The binder covered a compact patch near the start of the target chain, where the end of a helix runs into a loop, with part of a nearby strand alongside. The patch is mostly polar: lysines and acidic residues surround a few small or greasy side chains. The target is a purine nucleoside phosphoramidase from Chlamydiota, and the binder is an antibody Fv. All structures and outcomes here were computed: each result is a predicted shift in binding, and none was measured in the laboratory.

Target sequence: MVTIFEKIINKEVSATILYEDDLVIAIKDKFPKAPVHLLIISKKVIESFQEIEKNDLSIVGKMIEVSQKLAKEFKIEKAYRLLTNVGEDAGQSIFHLHFHLLGGRVMSEDVID

Starting binder, heavy (H:) and light (L:) chains: VH: EVQLQQSGPVLVKPGASVKISCKASGYTFTKYAMHWVRQSNGKSLEWIGRISTNSDATSYKHNFKDKASLTVDKSSSTAYMELHSLTSEDSAVYYCARVFPPYWGQGTTLTVSS VL: QAVVTQESALTTSPGETVTLTCRSSTGAVTEDNYANWVQEKPDHLFTGLIAGTSDRNPGVPARFSGSLIGDKAALTITGAQTEDEAIYFCALFYNDLRVFGGGTKLTVL

Predicted starting complex, target first:
């Protein structure tokens, strides 16, 4: 079954696209958990962070670069949280590699929740 | 300019298979999925399915899963739909389409007649 | 099984504003249904008008706009013209599936 991220990548549904190249697409989260909540998504379907292979590292490098670029564009470069969930029990609901970039508010030291 | 150019009309006997082509131009083929739709009796539209032009992943409406097979040829920017085990009820005009932004092919008339 | 319902026919006059609607059997139409509008003119000529509820296709006249009104998706033609006489289909997205409405025949007299 094709994920919603694949549909966004294939332009089958709309999204607010903030960045796109051959390797990466970045969008606004539809249900933000912070004033700035962005998703940085690999165009290659990789199920999770744990499934990244050595040949995929250039894609991950680009995802990191785009995360930093967008943090600067959204004026959160001095205070943000970058995270990715691995597995259903850790809150992964879409099995397609993506980073959450969260910022624009004061965040607690609590790592969980 | 975005164009979706479909193959010409087809007349076949019941039980046959046909392959309809859809050649895309004016955009990067692999960035947009291709959708297929049919119009029976000049009225209702039915969504048949879609194919990712970069990964070849497909999804079909349940009643078309055994009727249609979608493929792509990236080198020629062409999408294909093969229709199997045709009956007179499959006579319709078939369209390829992009969805976002929306662009439609000119249609391919399929007539299944004994 | 989702059913998408449109008015079967509407009549308007040149210069008037007309709104066509698209209703879902599953509940209110939202942005997650990514409403798509296409125009069919004689000889099976389909022109894509709107995608993602409100994103007008390049080259489509500005008089065509898409929105959500109440629980429905809507296509509004502001200042209808005689060449707008056509059949208008909407399609709604449901997970991996798209479902078309029955189409609205718009007559411009």
């Amino acid at each position: 079954m094709v994920t919603i991220f694949e549909k966004i990548i294939n332009k089958e549904v709309s999204a607010t696209i903030l960045y796109e190249d051959d390797l990466v697409i970045a969008i606004k989260d539809k249900f933000p958990k912070a004033p700035v909540h962005l998703l940085i998504i690999s165009k290659k379907v990789i199920e999770s962070f744990q499934e990244i292979e050595k040949n995929d590292l250039s894609i991950v490098g680009k995802m990191i670069e785009v995360s930093q670029k967008l943090a600067k564009e959204f004026k959160i470069e001095k205070a943000y949280r970058l995270l990715t969930n691995v597995g259903e029990d850790a809150g992964q609901s879409i099995f397609h590699l993506h980073f959450h970039l969260l910022g624009g508010r004061v965040m607690s030291e609590d790592v969980i929740d | 300019e975005v164009q979706l150019q479909q193959s010409g009309p087809v007349l076949v006997k019941p039980g046959a298979s046909v392959k309809i082509s859809c050649k895309a131009s004016g955009y990067t083929f692999t960035k947009y999925a291709m959708h297929w739709v049919r119009q029976s009796n000049g009225k209702s539209l039915e969504w048949i399915g879609r194919i990712s032009t970069n990964s070849d992943a497909t999804s079909y409406k349940h009643n078309f899963k055994d009727k249609a097979s979608l493929t792509v040829d990236k080198s020629s920017s062409t999408a294909y739909m093969e229709l199997h085990s045709l009956t007179s009820e499959d006579s319709a005009v078939y369209y390829c389409a992009r969805v976002f932004p929306p662009y439609w092919g000119q249609g391919t008339t399929l007539t299944v007649s004994s | 099984q989702a059913v998408v319902t449109q008015e079967s026919a509407l009549t308007t006059s040149p210069g008037e504003t007309v709104t066509l609607t698209c209703r879902s059997s599953t509940g209110a139409v939202t942005e997650d249904n990514y409403a798509n509008w296409v125009q069919e003119k004689p000889d099976h000529l389909f022109t894509g008008l709107i995608a993602g509820t409100s994103d007008r296709n390049p080259g489509v006249p500005a008089r065509f706009s898409g929105s959500l009104i109440g629980d429905k998706a809507a296509l509004t033609i502001t200042g209808a013209q005689t060449e707008d006489e056509a059949i208008y289909f909407c399609a709604l997205f449901y997970n991996d599936l798209r479902v078309f409405g029955g189409g609205t025949k718009l007559t411009v007299l």

Residues are numbered sequentially along each chain. In the starting model, H:R50 formed a salt bridge with target E12, and H:H35 hydrogen-bonded to the same residue. H:Y32 lay against target K11, H:F100 covered K11, V13 and S14, and H:S52 hydrogen-bonded to N10. On the light chain, L:Y34 and L:F93 both packed on V13. Each step below made one substitution in the reference, meaning the best design up to that point.

### Step 1: L:D32N

What was modeled in this case was L:D32N, in CDR-L1, and it appeared to enhance predicted binding to the target. D32 had formed a salt bridge with target K30; N32 only grazed K30 and F31. The contacts do not explain the gain. One possibility is that the salt bridge was worth little once the cost of stripping water from both charges was paid. N32 was carried forward.

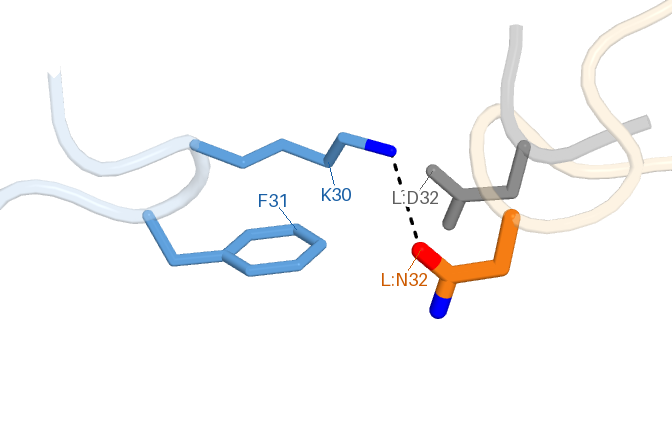
Close-up of L:D32N beside target K30 and F31, with the old side chain in gray, the new one in orange and the target's residues in blue. Here and below, any dashes link polar atoms that lie close in one sampled model; the description keeps to bonds found in a majority of the models.

### Step 2: L:N32I

It was through L:N32I that the binder was modified, and its predicted affinity for the target fell sharply. N32 had made only slight contact with target K30 and F31. No reliable placement emerged for I32, so its contacts cannot be read. A likely reason is that a greasy side chain suits the neighborhood of a charged lysine poorly. The reference kept N32.

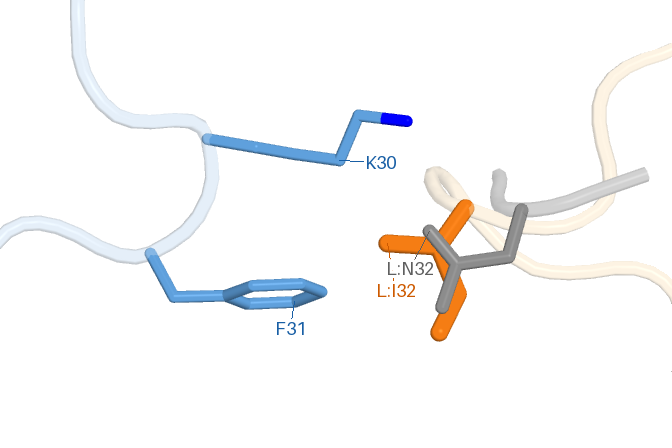
Close-up of L:N32I near target K30 and F31, with the variant laid onto the earlier design's pose.

### Step 3: H:Y32E

Where H:Y32E was made, in CDR-H1, this binder's predicted affinity dropped a long way. The Y32 ring had rested on target K11. Glutamate carries a charge opposite to lysine's, but the model did not settle on a dependable pose for it. The loss of the broad aromatic surface probably mattered more than any attraction between charges. Y32 stayed in the reference.

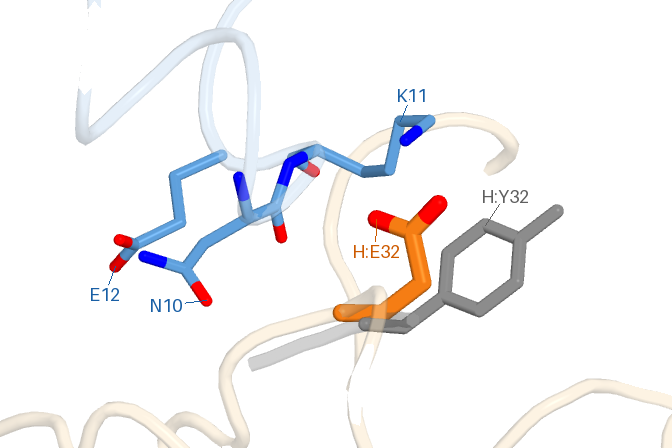
Close-up of H:Y32E near target N10, K11 and E12, with the variant laid onto the earlier design's pose.

### Step 4: H:F100D

As a variant of the reference, H:F100D was predicted to be a far weaker binder of the target. In CDR-H3, F100 had packed on target V13 and S14 and paired with K11 backbone to backbone. D100 had no trustworthy pose. The probable problem is a small, charged group replacing a greasy one next to V13. The substitution was dropped.

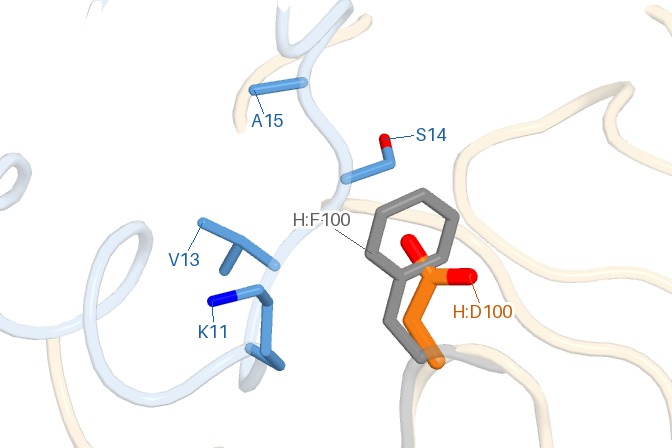
Close-up of H:F100D near target K11, V13, S14 and A15, with the variant laid onto the earlier design's pose.

### Step 5: L:R98N

Evaluated next was L:R98N, in CDR-L3. This binder was predicted to bind more weakly than the reference. The R98 side chain had hydrogen-bonded to the backbone of target E12. Asparagine is shorter and uncharged, and may not have kept that bond, but its position was too uncertain to tell. The reference retained R98.

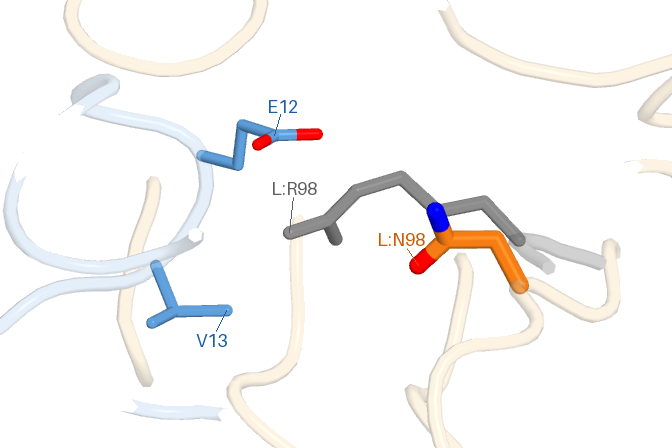
Close-up of L:R98N near target E12 and V13.

### Step 6: H:S52D

What was modeled here was H:S52D, in CDR-H2, and it appeared to impair predicted binding to the target severely. S52 had hydrogen-bonded to target N10. D52 could not be placed with confidence. Aspartate is both larger and negatively charged, so it may simply not have suited a spot served by a small hydroxyl. S52 remained.

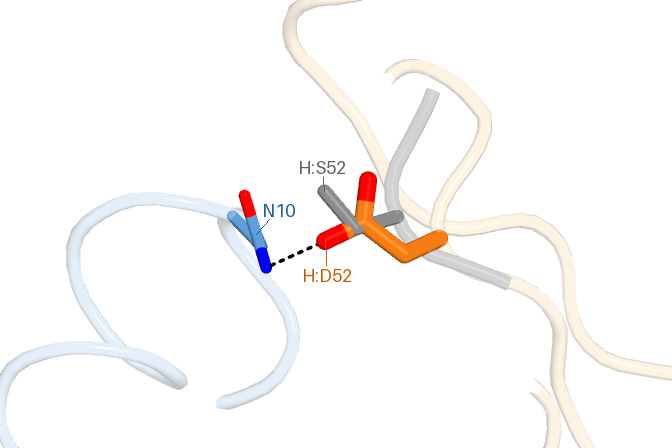
Close-up of H:S52D near target N10.

### Step 7: L:E31I

The binder was modified through L:E31I, and its predicted affinity for the target fell a great deal. E31, in CDR-L1, had packed on target K30 and hydrogen-bonded to it through its own backbone. I31 had no dependable pose. Isoleucine gives up the negative charge beside a lysine, which is a plausible source of the loss. The reference was unchanged.

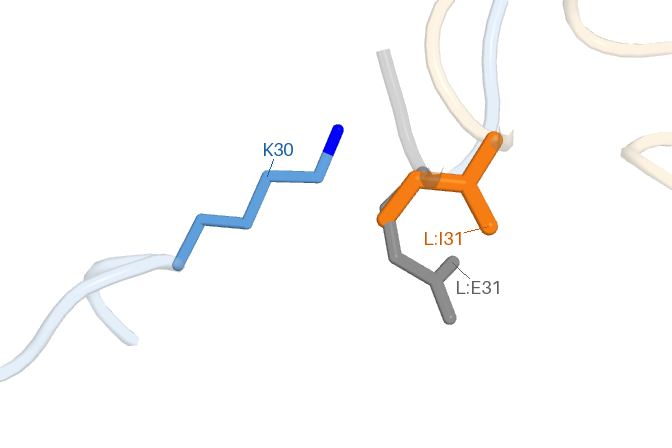
Close-up of L:E31I near target K30.

### Step 8: L:R98V

Where L:R98V was made, this binder's predicted affinity was preserved, at about the level of the reference. V98 had no steady contact with the target, so the hydrogen bond to the E12 backbone was gone. Elsewhere, L:Y34 lost its hydrogen bond to K30 and its packing on S14 but reached K7, while H:K31 and L:D55 gained hydrogen bonds to K11 and S14. These exchanges may have balanced out. The lost E12 bond therefore cannot by itself explain the weaker result for N98. Being no better, V98 was not adopted.

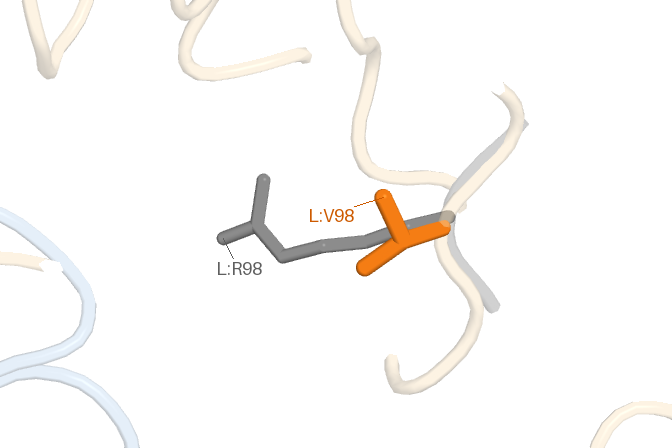
Close-up of L:R98V, with the old binder laid onto the new pose and no target residue close enough to be drawn.

### Step 9: L:Y34F

As a variant of the reference, L:Y34F was predicted to be a weaker binder of the target. Y34, in CDR-L1, had packed on target I4, V13, S14 and K30 and hydrogen-bonded to K30. F34 still covered I4, V13 and S14 but lost both contacts with K30. Phenylalanine is tyrosine without the hydroxyl, so the missing polar group is the likely cause. Y34 was kept.

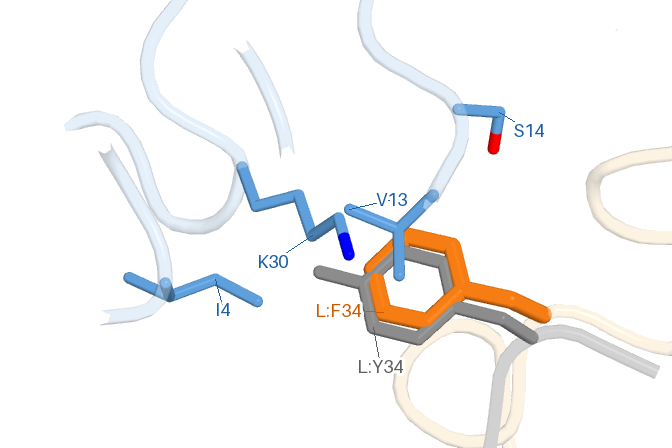
Close-up of L:Y34F near target I4, V13, S14 and K30.

### Step 10: H:K31Y

Evaluated next was H:K31Y, in CDR-H1. This binder was predicted to bind more strongly than the reference. K31 had only brushed target I9, N10, K11 and E20. Y31 packed on E20, hydrogen-bonded to D22, and used its backbone to hydrogen-bond to N10 and K11. H:T30 and H:T53 also gained bonds to N10, while H:F100 lost its backbone pairing with K11 and its packing on V13. Tyrosine's large, partly polar ring probably suited this mixed surface better than a lysine chain. Y31 joined the reference.

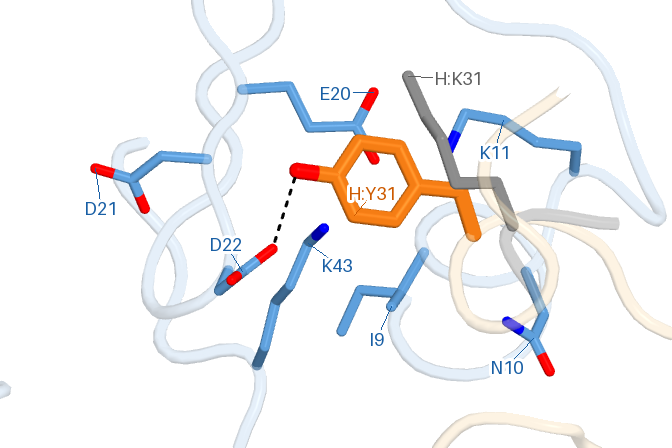
Close-up of H:K31Y near target I9, N10, K11, E20, D21, D22 and K43.

### Step 11: H:V99D

What was modeled in this case was H:V99D, in CDR-H3, and it appeared to impair predicted binding to the target badly. V99 had sat lightly against target K11 and E12. D99 had no firm placement. Repulsion between the new negative charge and E12 is a reasonable suspicion. V99 stayed.

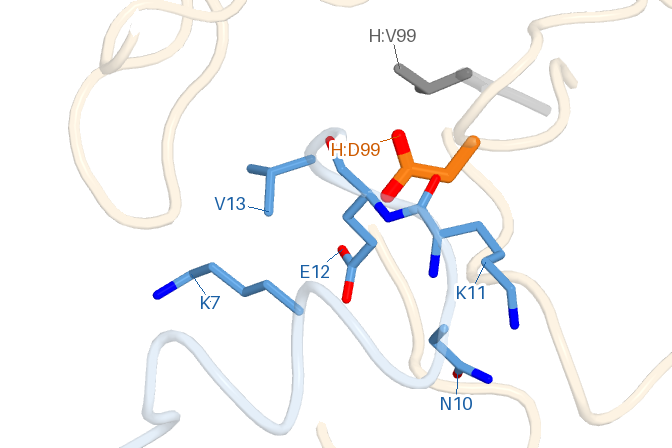
Close-up of H:V99D near target K7, N10, K11, E12 and V13, with the variant laid onto the earlier design's pose.

### Step 12: L:Y34H

The binder was modified through L:Y34H, and its predicted affinity for the target fell steeply. H34 kept the packing on target V13 and S14 and even added hydrogen bonds to S14. Elsewhere, H:H35 lost its bond to E12, and H:N54 lost its contacts with I9 and K43. Those distant losses may have outweighed the local gain, though the contacts do not show why they occurred. The reference kept Y34.

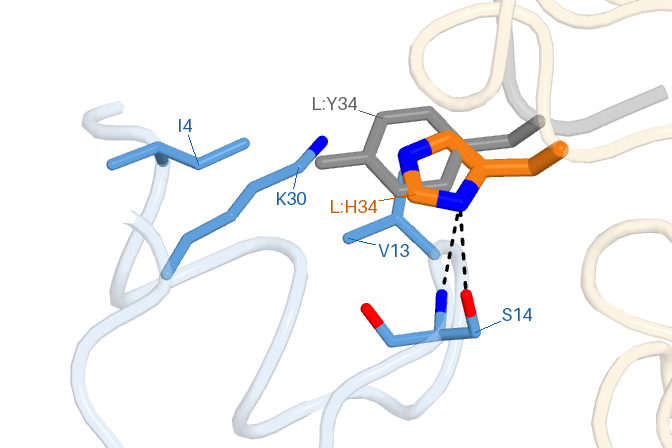
Close-up of L:Y34H near target I4, V13, S14 and K30.

### Step 13: H:F100L

Where H:F100L was made, this binder's predicted affinity climbed. In the reference of the time, F100 packed only on target S14; L100 packed on K11, V13 and S14. The backbone bond from H:Y31 to N10 was lost. The smaller, flexible leucine probably fitted this partly greasy surface better. L100 was carried forward.

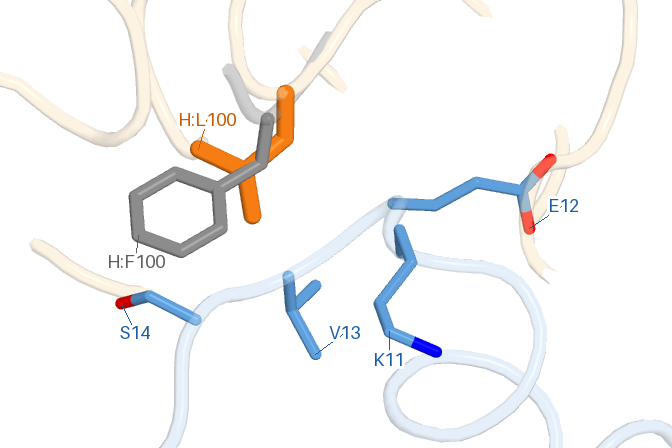
Close-up of H:F100L near target K11, E12, V13 and S14.

### Step 14: H:Y32D

As a variant of the reference, H:Y32D was predicted to be a much weaker binder of the target. D32 formed a salt bridge with target K7, but Y32's packing on K11 was gone, and H:A33 no longer packed on N10. As with glutamate here, the charge apparently did not make up for the lost ring. Y32 was retained.

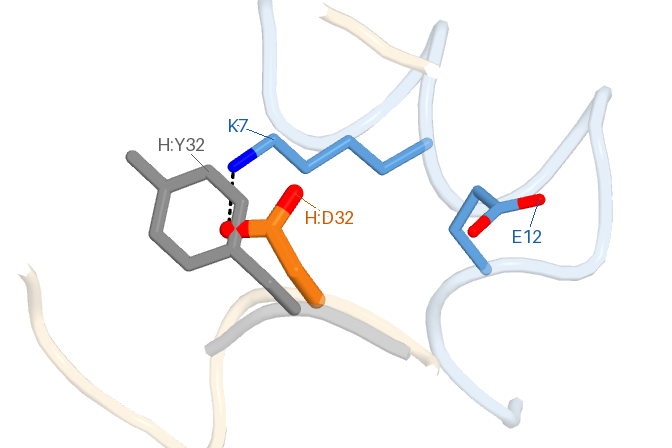
Close-up of H:Y32D near target K7 and E12, with the old binder laid onto the new pose.

### Step 15: H:V99I

Evaluated next was H:V99I. This binder was predicted to bind more weakly than the reference. V99 had packed on target E12; I99 only skimmed K11, and H:H35 lost its hydrogen bond to E12. Isoleucine is one carbon larger, and that extra bulk may have disturbed the close fit around E12. V99 was kept.

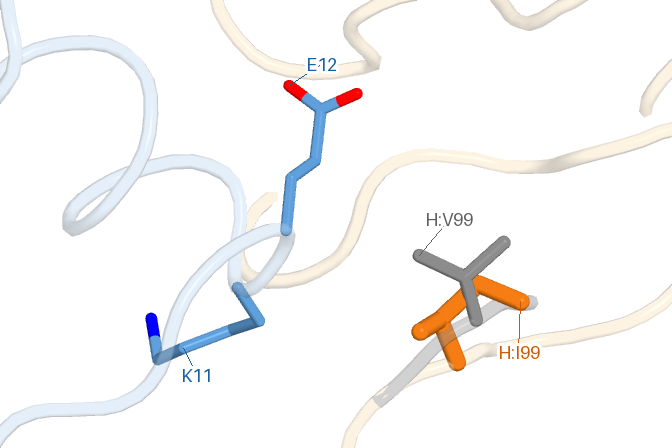
Close-up of H:V99I near target K11 and E12.

### Step 16: L:Y34R

What was modeled here was L:Y34R, and it appeared to impair predicted binding to the target strongly. Y34 had packed on target V13, whereas R34 had no reliable pose. Arginine lacks the aromatic ring and brings a positive charge, a probable mismatch for the greasy V13. The reference was left as it stood.

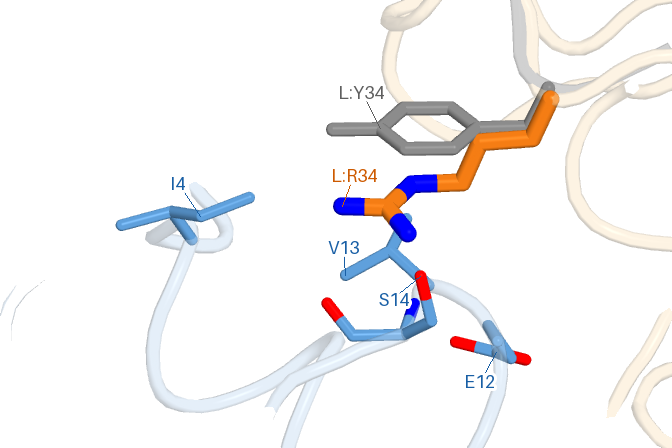
Close-up of L:Y34R near target I4, E12, V13 and S14, with the variant laid onto the earlier design's pose.

### The overall best

The best design was the reference from step 13, which combined L:D32N, H:K31Y and H:F100L. It was predicted to bind far more strongly than the starting binder, and its modeled interface was confident.

Final binder, heavy and light chains: VH: EVQLQQSGPVLVKPGASVKISCKASGYTFTYYAMHWVRQSNGKSLEWIGRISTNSDATSYKHNFKDKASLTVDKSSSTAYMELHSLTSEDSAVYYCARVLPPYWGQGTTLTVSS VL: QAVVTQESALTTSPGETVTLTCRSSTGAVTENNYANWVQEKPDHLFTGLIAGTSDRNPGVPARFSGSLIGDKAALTITGAQTEDEAIYFCALFYNDLRVFGGGTKLTVL

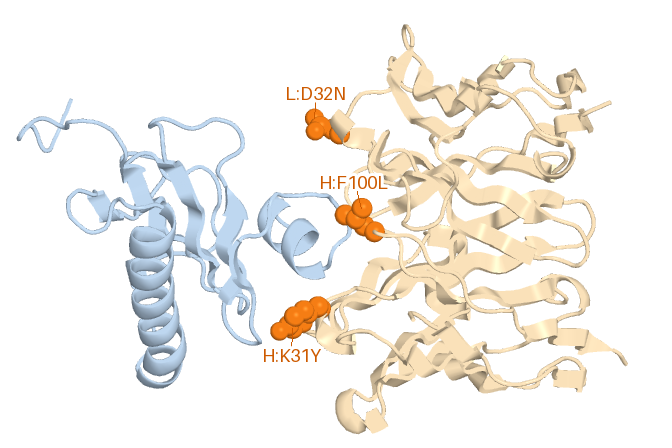
The whole final complex, with the target in pale blue, the binder in pale orange and the side chains that differ from the start as orange spheres.

### What this target wants from a binder

The predictions favor a heavy chain that holds the K11–S14 loop with fitted, mostly uncharged side chains. Position H:32 wants tyrosine against K11; both acids were far worse, even when one reached K7. At H:31, tyrosine was preferred to lysine, the only alternative tried. H:100 wants a greasy side chain, with leucine ahead of phenylalanine and aspartate far behind. H:99 wants compact valine: isoleucine cost some predicted affinity and aspartate much more. H:52 is best left as serine beside N10. H:R50 and H:H35 were never varied, but both still held E12 in the final model, which is a reason to keep them.

On the light chain, L:34 wants tyrosine, with both its ring and its hydroxyl; phenylalanine was worse, and histidine and arginine far worse. L:31 favors glutamate over isoleucine near K30. L:32 favors asparagine over aspartate, for reasons the contacts leave open, and isoleucine there was much worse. L:98 is less clear, since valine matched arginine but asparagine did not.

Above all, the predictions advise against putting acids into the heavy-chain positions that touch N10 to S14, and against counting a new salt bridge or hydrogen bond as a gain if it costs well-packed contacts.